# Shaping a minibinder against the RapGH repressor

Our target is the RapGH repressor from Planctomycetota, possibly just one domain of it: MTTVGQRIREIRKERNMTQRQLAEKVGINFTYLSRVENDRLDAEQTPREDTLQKIAKALQADADELLLLARRIPDTYRERILAKPGIFRRIIQMSDSDLEGLLNGLETATDSSAKDDTSEDLRRRKAR

And here is our starting minibinder, 63 residues long: MSFWESMSPEERKEFIREAYRRFMRSGNPKVRELARELIEILLQGPDLDDLFEEFQYIKKLAQ

A model of the two together, with the target as the first chain:
């Protein structure tokens, strides 16, 4: 099970960055970054959302992935979940294979609609 | 092959401990500060290559 710290280290090494280089680019203490990557933080030291966003920007990585691995719900996801909680409860109960099949079907239909009407596709994706 | 790559994990840990002791004798307070961070990470973190990169940074600063 990958932690946010393990994911940050993985991406950092893919980008050929040292811990010091990343800490300097983000504007955080080197020792703090090392503790984040090694999962050595006290509960009070858990990375804040803005810190994770800065790390993701510095790594050219997906900020939402890092937030979710840190057990945070990005604001846009939170708003969608609060608006449609019944849908998300049902999605959580689906098996991985059923979910993948559903998502493949949605992507195929959306791609066909996007080729003909990008504005309509955007509205449909947000309604889901 | 570099001397670091030829070392076992235990030899690498001892190398970093010795580097800490040398850096703590520095008159430069920034070098001593960084050395304390280095040894703190050794005690917590498993990735010795990151520690070696930090050692090289501190070494340049100490010169």
């Amino acid at each position: 099970m990958t932690t946010v710290g393990q994911r940050i280290r993985e991406i950092r090494k893919e980008r050929n960055m040292t811990q010091r280089q990343l800490a300097e680019k983000v504007g955080i203490n080197f020792t703090y970054l090392s503790r984040v990557e090694n999962d050595r933080l006290d509960a009070e030291q858990t990375p804040r959302e803005d810190t994770l966003q800065k790390i993701a920007k510095a790594l050219q990585a997906d900020a939402d992935e890092l937030l979710l691995l840190a057990r945070r719900i990005p604001d846009t996801y939170r708003e969608r979940i609060l608006a449609k909680p019944g849908i998300f409860r049902r999605i959580i109960q689906m098996s991985d294979s059923d979910l993948e099949g559903l998502l493949n079907g949605l992507e195929t239909a959306t791609d066909s609609s996007a080729k003909d009407d990008t504005s309509e596709d955007l509205r449909r994706r947000k309604a889901r | 092959m570099s001397f670091w790559e030829s070392m076992s994990p235990e030899e690498r840990k001892e190398f970093i401990r010795e580097a800490y002791r040398r850096f703590m004798r520095s008159g430069n307070p920034k070098v001593r500060e960084l050395a304390r961070e280095l040894i703190e990470i050794l005690l917590q973190g498993p990735d010795l290559d990151d520690l070696f990169e930090e050692f090289q940074y501190i070494k340049k600063l100490a010169q």

Let's look at the site, which is mostly helical. One stretch of the target presents Arg9, Arg12 and Lys13, followed by Thr18 in a loop, then Gln19, Arg20 and Glu24. Another presents Phe30, Thr31, Ser34, Arg35, Glu37 and Asn38, with Arg40 in the loop beyond. Every structure and every change in binding here is computed, and none is measured in the lab. Each trial mutates the binder, building on the best design so far.

## Helix 3, helix 4 and the loop between them

We begin with Asp47Tyr, in the loop. The starting design has no reliable placement on the target, so we cannot say what its residues touch. According to the prediction, this variant binds worse than the start. Its placement is also uncertain, leaving no contacts to explain why.

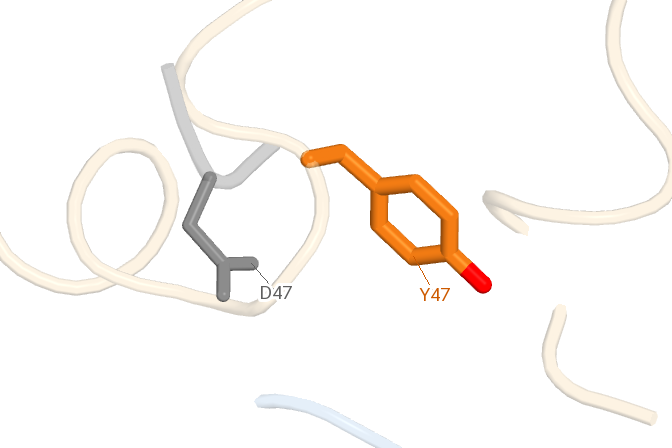
Asp47Tyr, with the old binder laid onto the new pose, the old side chain gray and the new one orange; target residues, blue in close-ups, are too distant to draw. Each close-up shows one of several predicted models, with close polar atoms joined by dashes; only those that persist from model to model count as bonds in the text.

Next, Tyr57Asp trades an aromatic ring on helix 4 for a short acid. Modeling suggests that the binder loses affinity. Neither version docks convincingly, so the cause stays open.

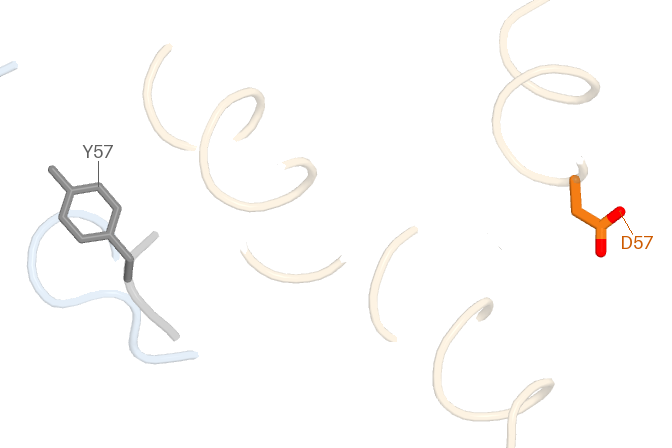
Tyr57Asp, with the old binder laid onto the new pose and no target residue near enough to draw.

On helix 3, Glu37Val replaces an acid with a branched hydrophobic side chain. The predicted outcome, compared with the start, is a loss. Valine is a poor helix former, which may matter, but we have no dependable complex to inspect.

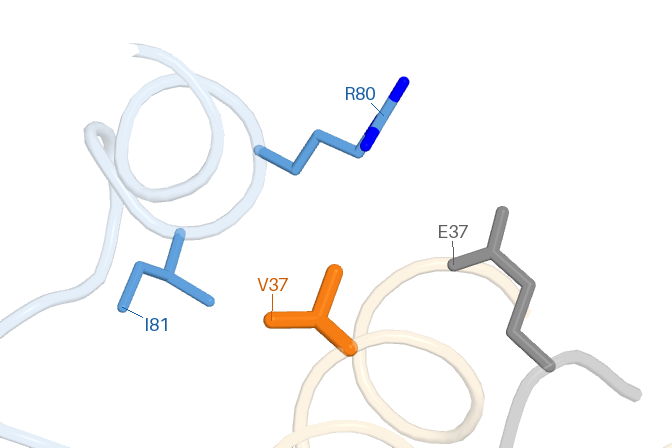
Glu37Val near target Arg80 and Ile81, with the old binder laid onto the new pose.

Glu54Leu removes a negative charge from helix 4. With it in place, predicted binding is weaker than for the start, and the binder's position remains unresolved.

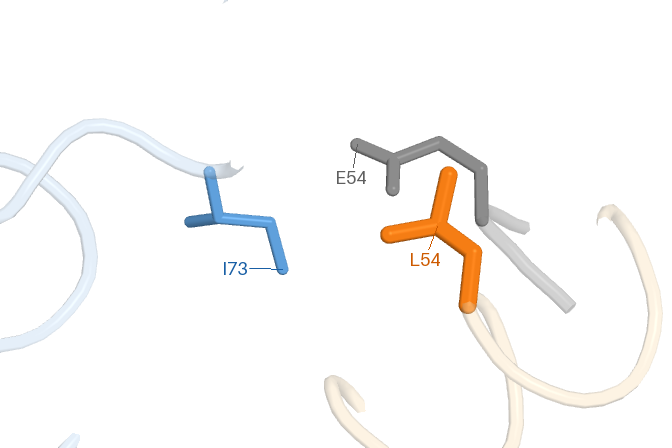
Glu54Leu near target Ile73, with the old binder laid onto the new pose.

Now a pair, Gln44Tyr + Asp50Tyr, puts tyrosines on helices 3 and 4. Judged against the start, the modeled hold is looser. We have no trustworthy contacts and cannot separate the two effects.

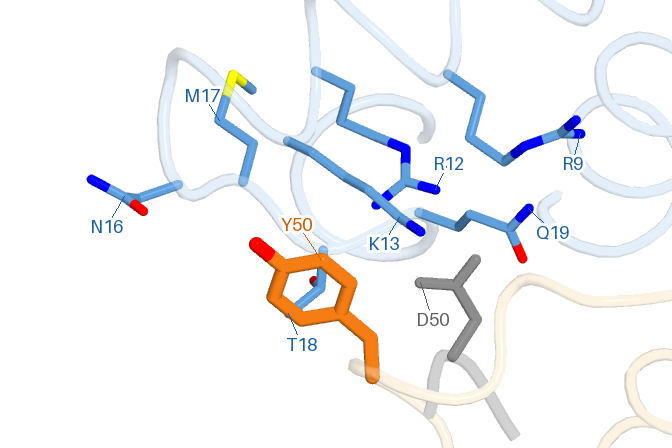
Asp50Tyr among target residues including Arg9, Arg12, Lys13 and Gln19.

Glu33Lys reverses a charge on helix 3. According to the prediction, this variant binds better, and it becomes the best design so far. We now have an interface to read, yet Lys33 makes no lasting contact with the target. Any benefit is presumably indirect, perhaps through the charge balance of the binder's own helix.

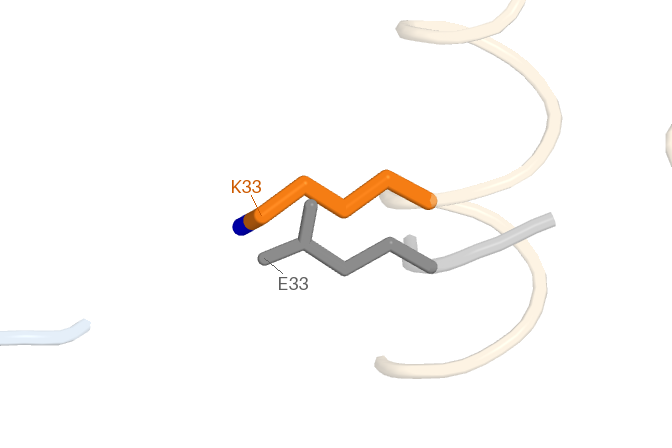
Glu33Lys, with no target residue close enough to draw.

## Helix 3 and the surface around target Thr31

Binder Glu37 now forms a salt bridge with target Arg20 and rests against Thr31. What happens with Glu37Asp? Modeling suggests that the binder loses affinity. Its placement becomes uncertain again. Aspartate keeps the charge but is a carbon shorter, so in this background it may not reach the arginine.

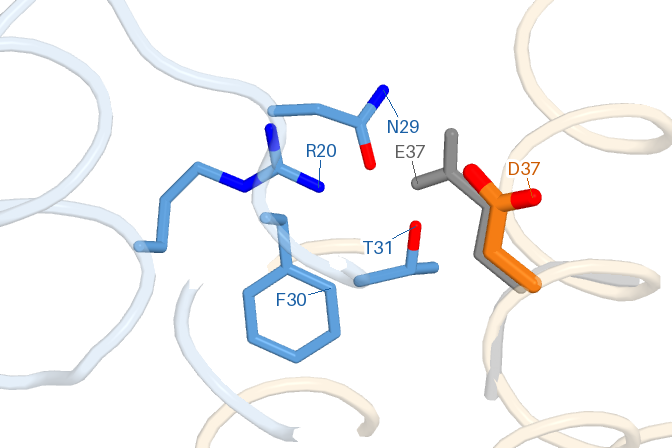
Glu37Asp beside target Arg20, Asn29, Phe30 and Thr31.

Further along the helix comes Gln44Phe, where the glutamine's only contact is a backbone hydrogen bond to target Arg40. The predicted outcome, against the best design so far, is a gain, and we carry it forward. Phe44 keeps that bond and nestles against target Ser34, Arg35, Asn38 and Arg40, although binder Glu37 leaves target Thr31. The ring probably covers surface that glutamine leaves bare: remember that arginine offers a hydrocarbon stalk as well as a charge.

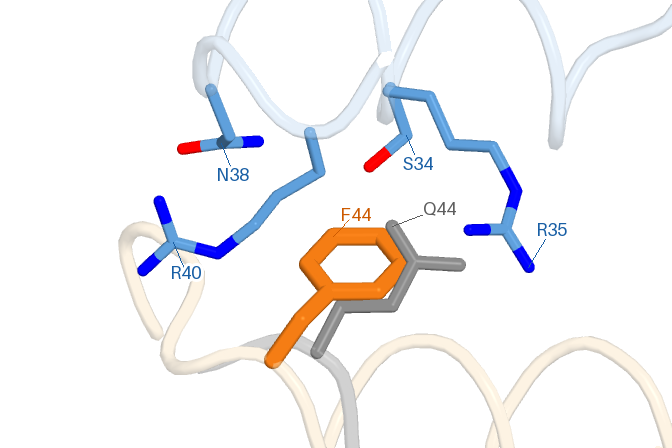
Gln44Phe with target Ser34, Arg35, Asn38 and Arg40.

## The loop, its flanking helices and the target's basic patch

Consider Pro46Leu + Glu53Asn. The loop proline only grazes target Asn38, while Glu53, on helix 4, lies against target Thr18. With both mutations in place, predicted binding is far weaker than for the best design so far. No clear docking survives. An altered loop or the loss of an acid near a basic surface could be responsible.

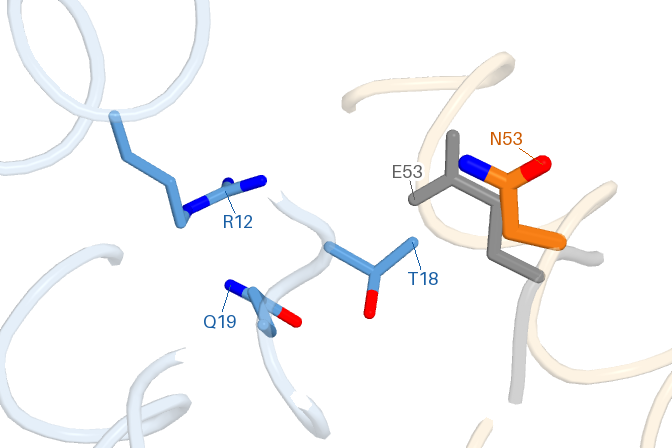
Glu53Asn with target Arg12, Thr18 and Gln19.

Glu54Ala trims a helix 4 side chain that pairs with target Arg20 and leans on Phe30. Judged against the best design so far, the modeled hold is far looser. The binder no longer settles anywhere reliably, plausibly because alanine supplies neither the charge nor the reach of glutamate.

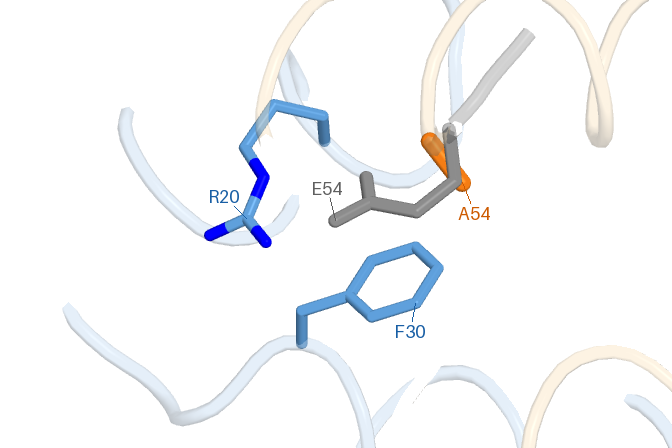
Glu54Ala laid onto the earlier design's pose, beside target Arg20 and Phe30.

Ile41Met + Asp50Asn changes both helices. Ile41 sits against target Phe30, Thr31 and Ser34. Asp50 forms salt bridges with target Arg12 and Lys13, touches Gln19, and lies near the like charge of the target's Glu37. According to the prediction, the variant binds far worse than the best design so far. Its pose is unreliable, and either lost charge or a poor fit for methionine might explain that.

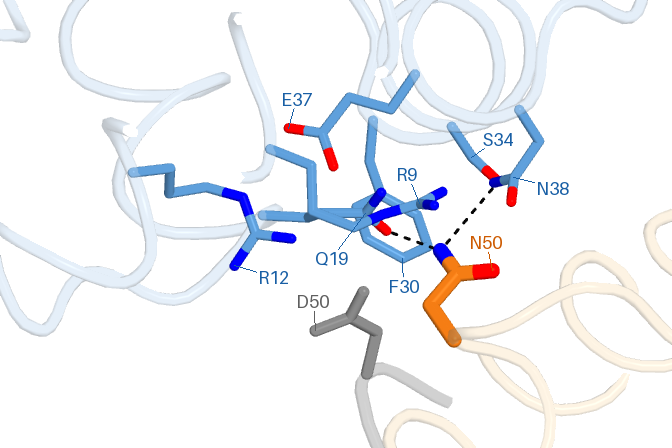
Asp50Asn with target residues including Arg9, Arg12, Gln19 and Glu37.

Back in the loop, Pro46Gly replaces the proline that brushes target Asn38. Modeling suggests that the binder gains affinity, so we keep this mutation. Glycine hardly touches Asn38 either, but its neighbors rearrange. Binder Asp47 and Asp50 gain salt bridges to target Arg9, and binder Glu40 meets target Thr31. Meanwhile Asp47 gives up target Lys13, and binder Phe44 leaves target Asn38. A more flexible loop may let the acids settle more favorably.

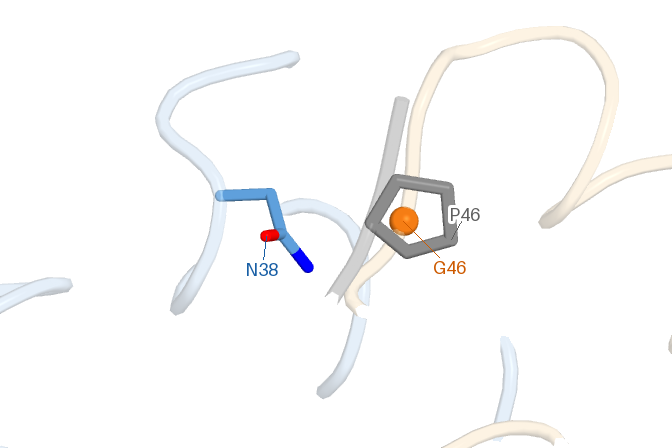
Pro46Gly beside target Asn38.

Asp50Ala removes the carboxylate that now bridges target Arg9, Arg12 and Lys13. The predicted outcome, relative to the best design so far, is a large loss. Alanine still touches target Gln19, but those salt bridges vanish. Binder Glu53 also loses its bridge to target Lys13, while binder Asp47 regains its own. This single mutation points to the importance of the acid at position 50.

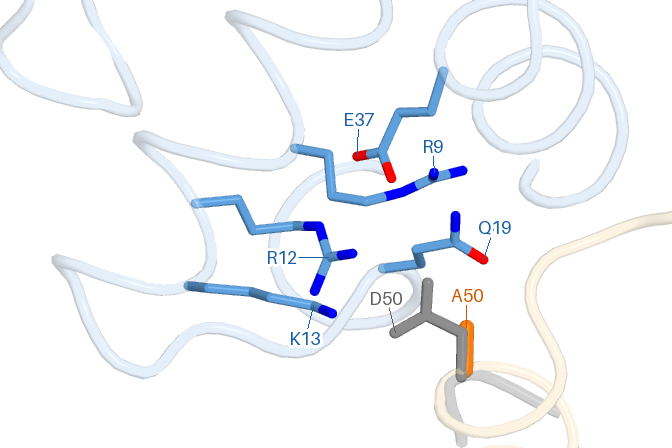
Asp50Ala with target Arg9, Arg12, Lys13, Gln19 and Glu37.

Glu40Asn + Asp50Trp alters that same aspartate, along with a helix 3 glutamate that contacts target Thr31 and pairs with Arg35. With these in place, binding is expected to be far weaker than for the best design so far. There is no credible pose to read. Two acids are gone and a bulky ring is added, any of which could contribute.

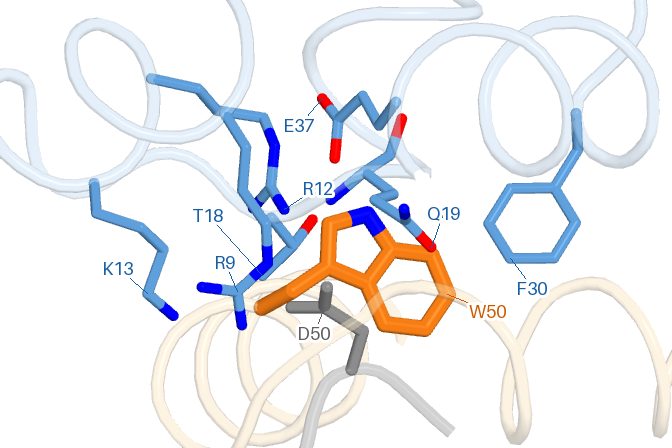
Asp50Trp laid onto the earlier design's pose, among target residues including Arg9, Arg12, Lys13 and Gln19.

## Packing and charge along helices 3 and 4

Phe44Trp enlarges the ring lying against target Ser34, Arg35 and Arg40. Judged against the best design so far, the modeled hold is neither firmer nor looser, and phenylalanine stays. Tryptophan keeps those contacts and the backbone hydrogen bond, and reaches target Asn38, but binder Glu40 slips off target Thr31. The changes may simply cancel.

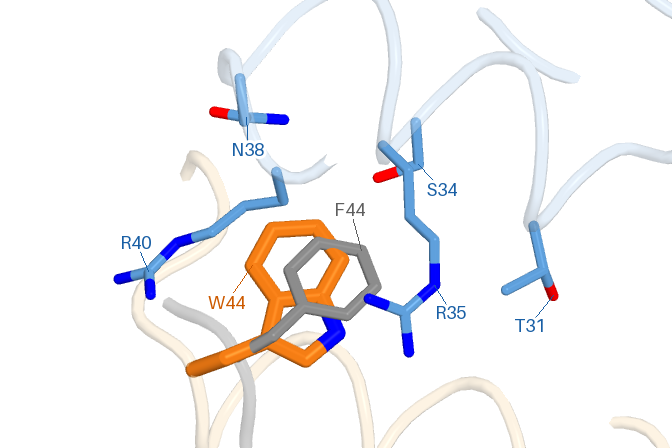
Phe44Trp with target Thr31, Ser34, Arg35, Asn38 and Arg40.

Asp50Ser offers a hydroxyl in place of the charge facing target Arg9, Arg12 and Lys13. According to the prediction, this variant binds far worse than the best design so far. Serine hydrogen-bonds to target Arg12 and touches Gln19, but forms no salt bridge. Binder Glu40, Asp47 and Glu53 also lose their respective interactions with target Thr31, Arg9 and Lys13. Polarity alone seems a poor substitute for charge here.

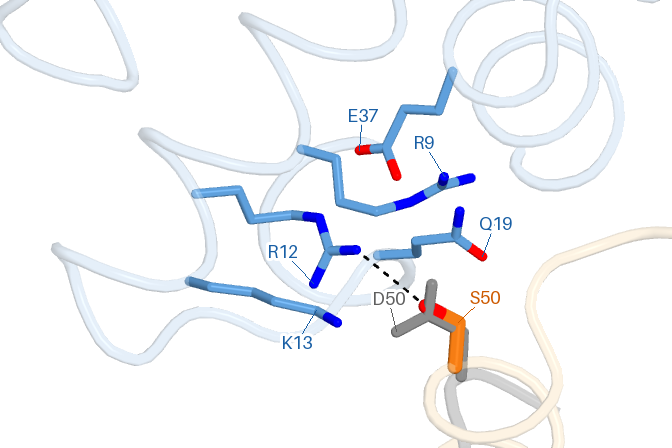
Asp50Ser with target Arg9, Arg12, Lys13, Gln19 and Glu37.

Glu54Gln keeps the shape but neutralizes the residue that pairs with target Arg20 and rests on Phe30. Modeling suggests that the binder loses affinity. Glutamine retains the Phe30 contact without the salt bridge. The drop is smaller than with alanine, though in a different background, so both charge and packing probably count.

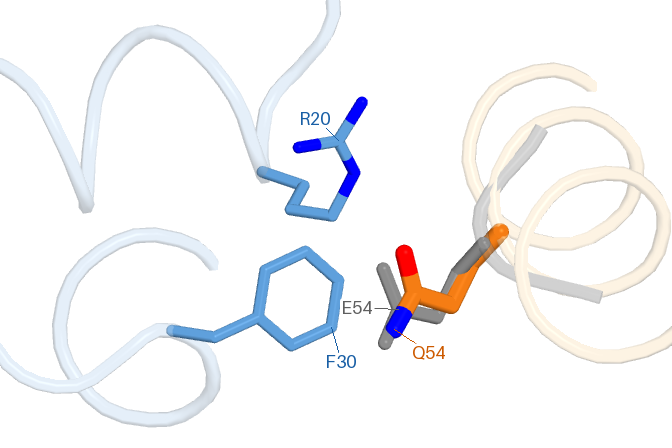
Glu54Gln beside target Arg20 and Phe30.

Now take Glu40Tyr + Asp47Ser. Glu40 touches target Thr31 and bridges to Arg35, while Asp47 lies against target Arg9 and pairs with its charge. The predicted outcome, against the best design so far, is a large loss. Tyr40 contacts both of the glutamate's partners and hydrogen-bonds to Arg35, Ser47 hydrogen-bonds to Arg9, and binder Asp50 adds a hydrogen bond to target Gln19. These apparently cannot replace the salt bridges, though we cannot tell which mutation costs more.

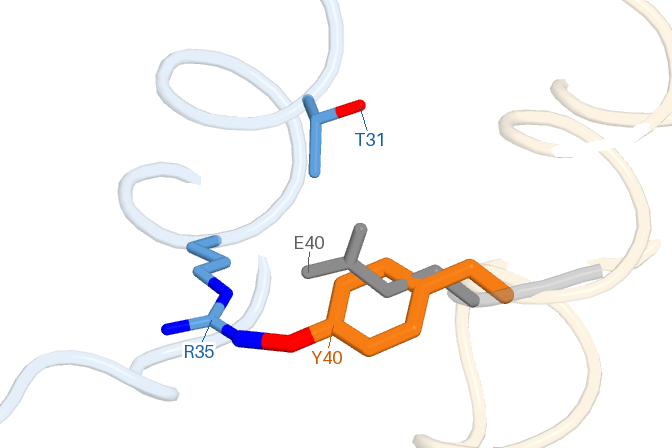
Glu40Tyr beside target Thr31 and Arg35.

Glu37Asp + Ile41Val shortens two side chains a turn apart on helix 3. Binder Glu37 now only skims target Arg20, Asn29, Phe30 and Thr31, while Ile41 presses against target Phe30, Thr31 and Ser34. With both mutations in place, predicted binding is stronger than for the best design so far, and we keep them. Asp37 rests on Thr31, and Val41 retains isoleucine's partners. Perhaps the shorter pair lets the helix sit more snugly. Recall, though, that Glu37Asp alone is unfavorable in an earlier background, so context seems to matter and neither mutation gets sole credit.

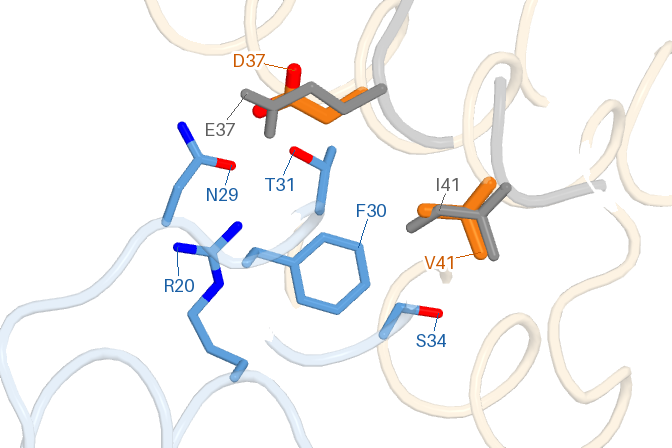
Glu37Asp + Ile41Val with target Arg20, Asn29, Phe30, Thr31 and Ser34.

## The whole interface

The best design overall carries Glu33Lys + Glu37Asp + Ile41Val + Gln44Phe + Pro46Gly. It is predicted to bind far better than the start, with a confidently modeled interface.

Here is its sequence: MSFWESMSPEERKEFIREAYRRFMRSGNPKVRKLARDLIEVLLFGGDLDDLFEEFQYIKKLAQ

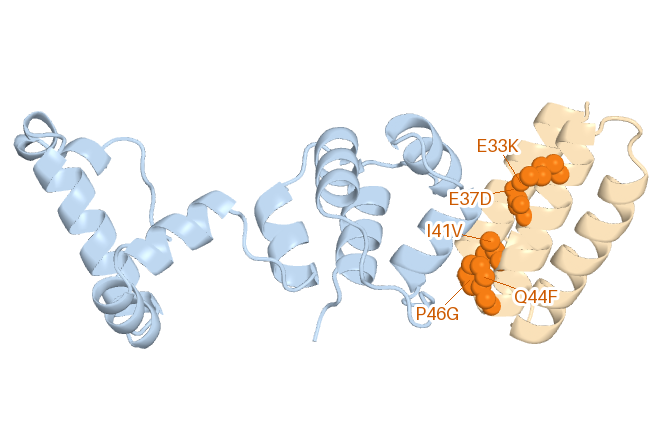
The final complex, with the target pale blue, the binder pale orange and side chains that differ from the start as orange spheres.

So what does this target want? The predictions favor acids facing its basic residues. The clearest cases are binder Asp50, against target Arg9, Arg12 and Lys13, and binder Glu54, against target Arg20. Binder Glu40, Asp47 and Glu53 pair with target Arg35, Arg9 and Lys13 respectively, though their individual contributions are less certain.

For packing, the predictions favor an aromatic ring at binder position 44, with phenylalanine and tryptophan about equal, and the compact Asp37 and Val41 together by target Thr31. Binder Tyr57 stays against target Arg20. They also favor glycine at loop position 46 and lysine at position 33, both probably acting indirectly.

What they disfavor is neutralizing binder positions 50 or 54, swapping Tyr57 for aspartate, and trading salt bridges for neutral hydrogen bonds.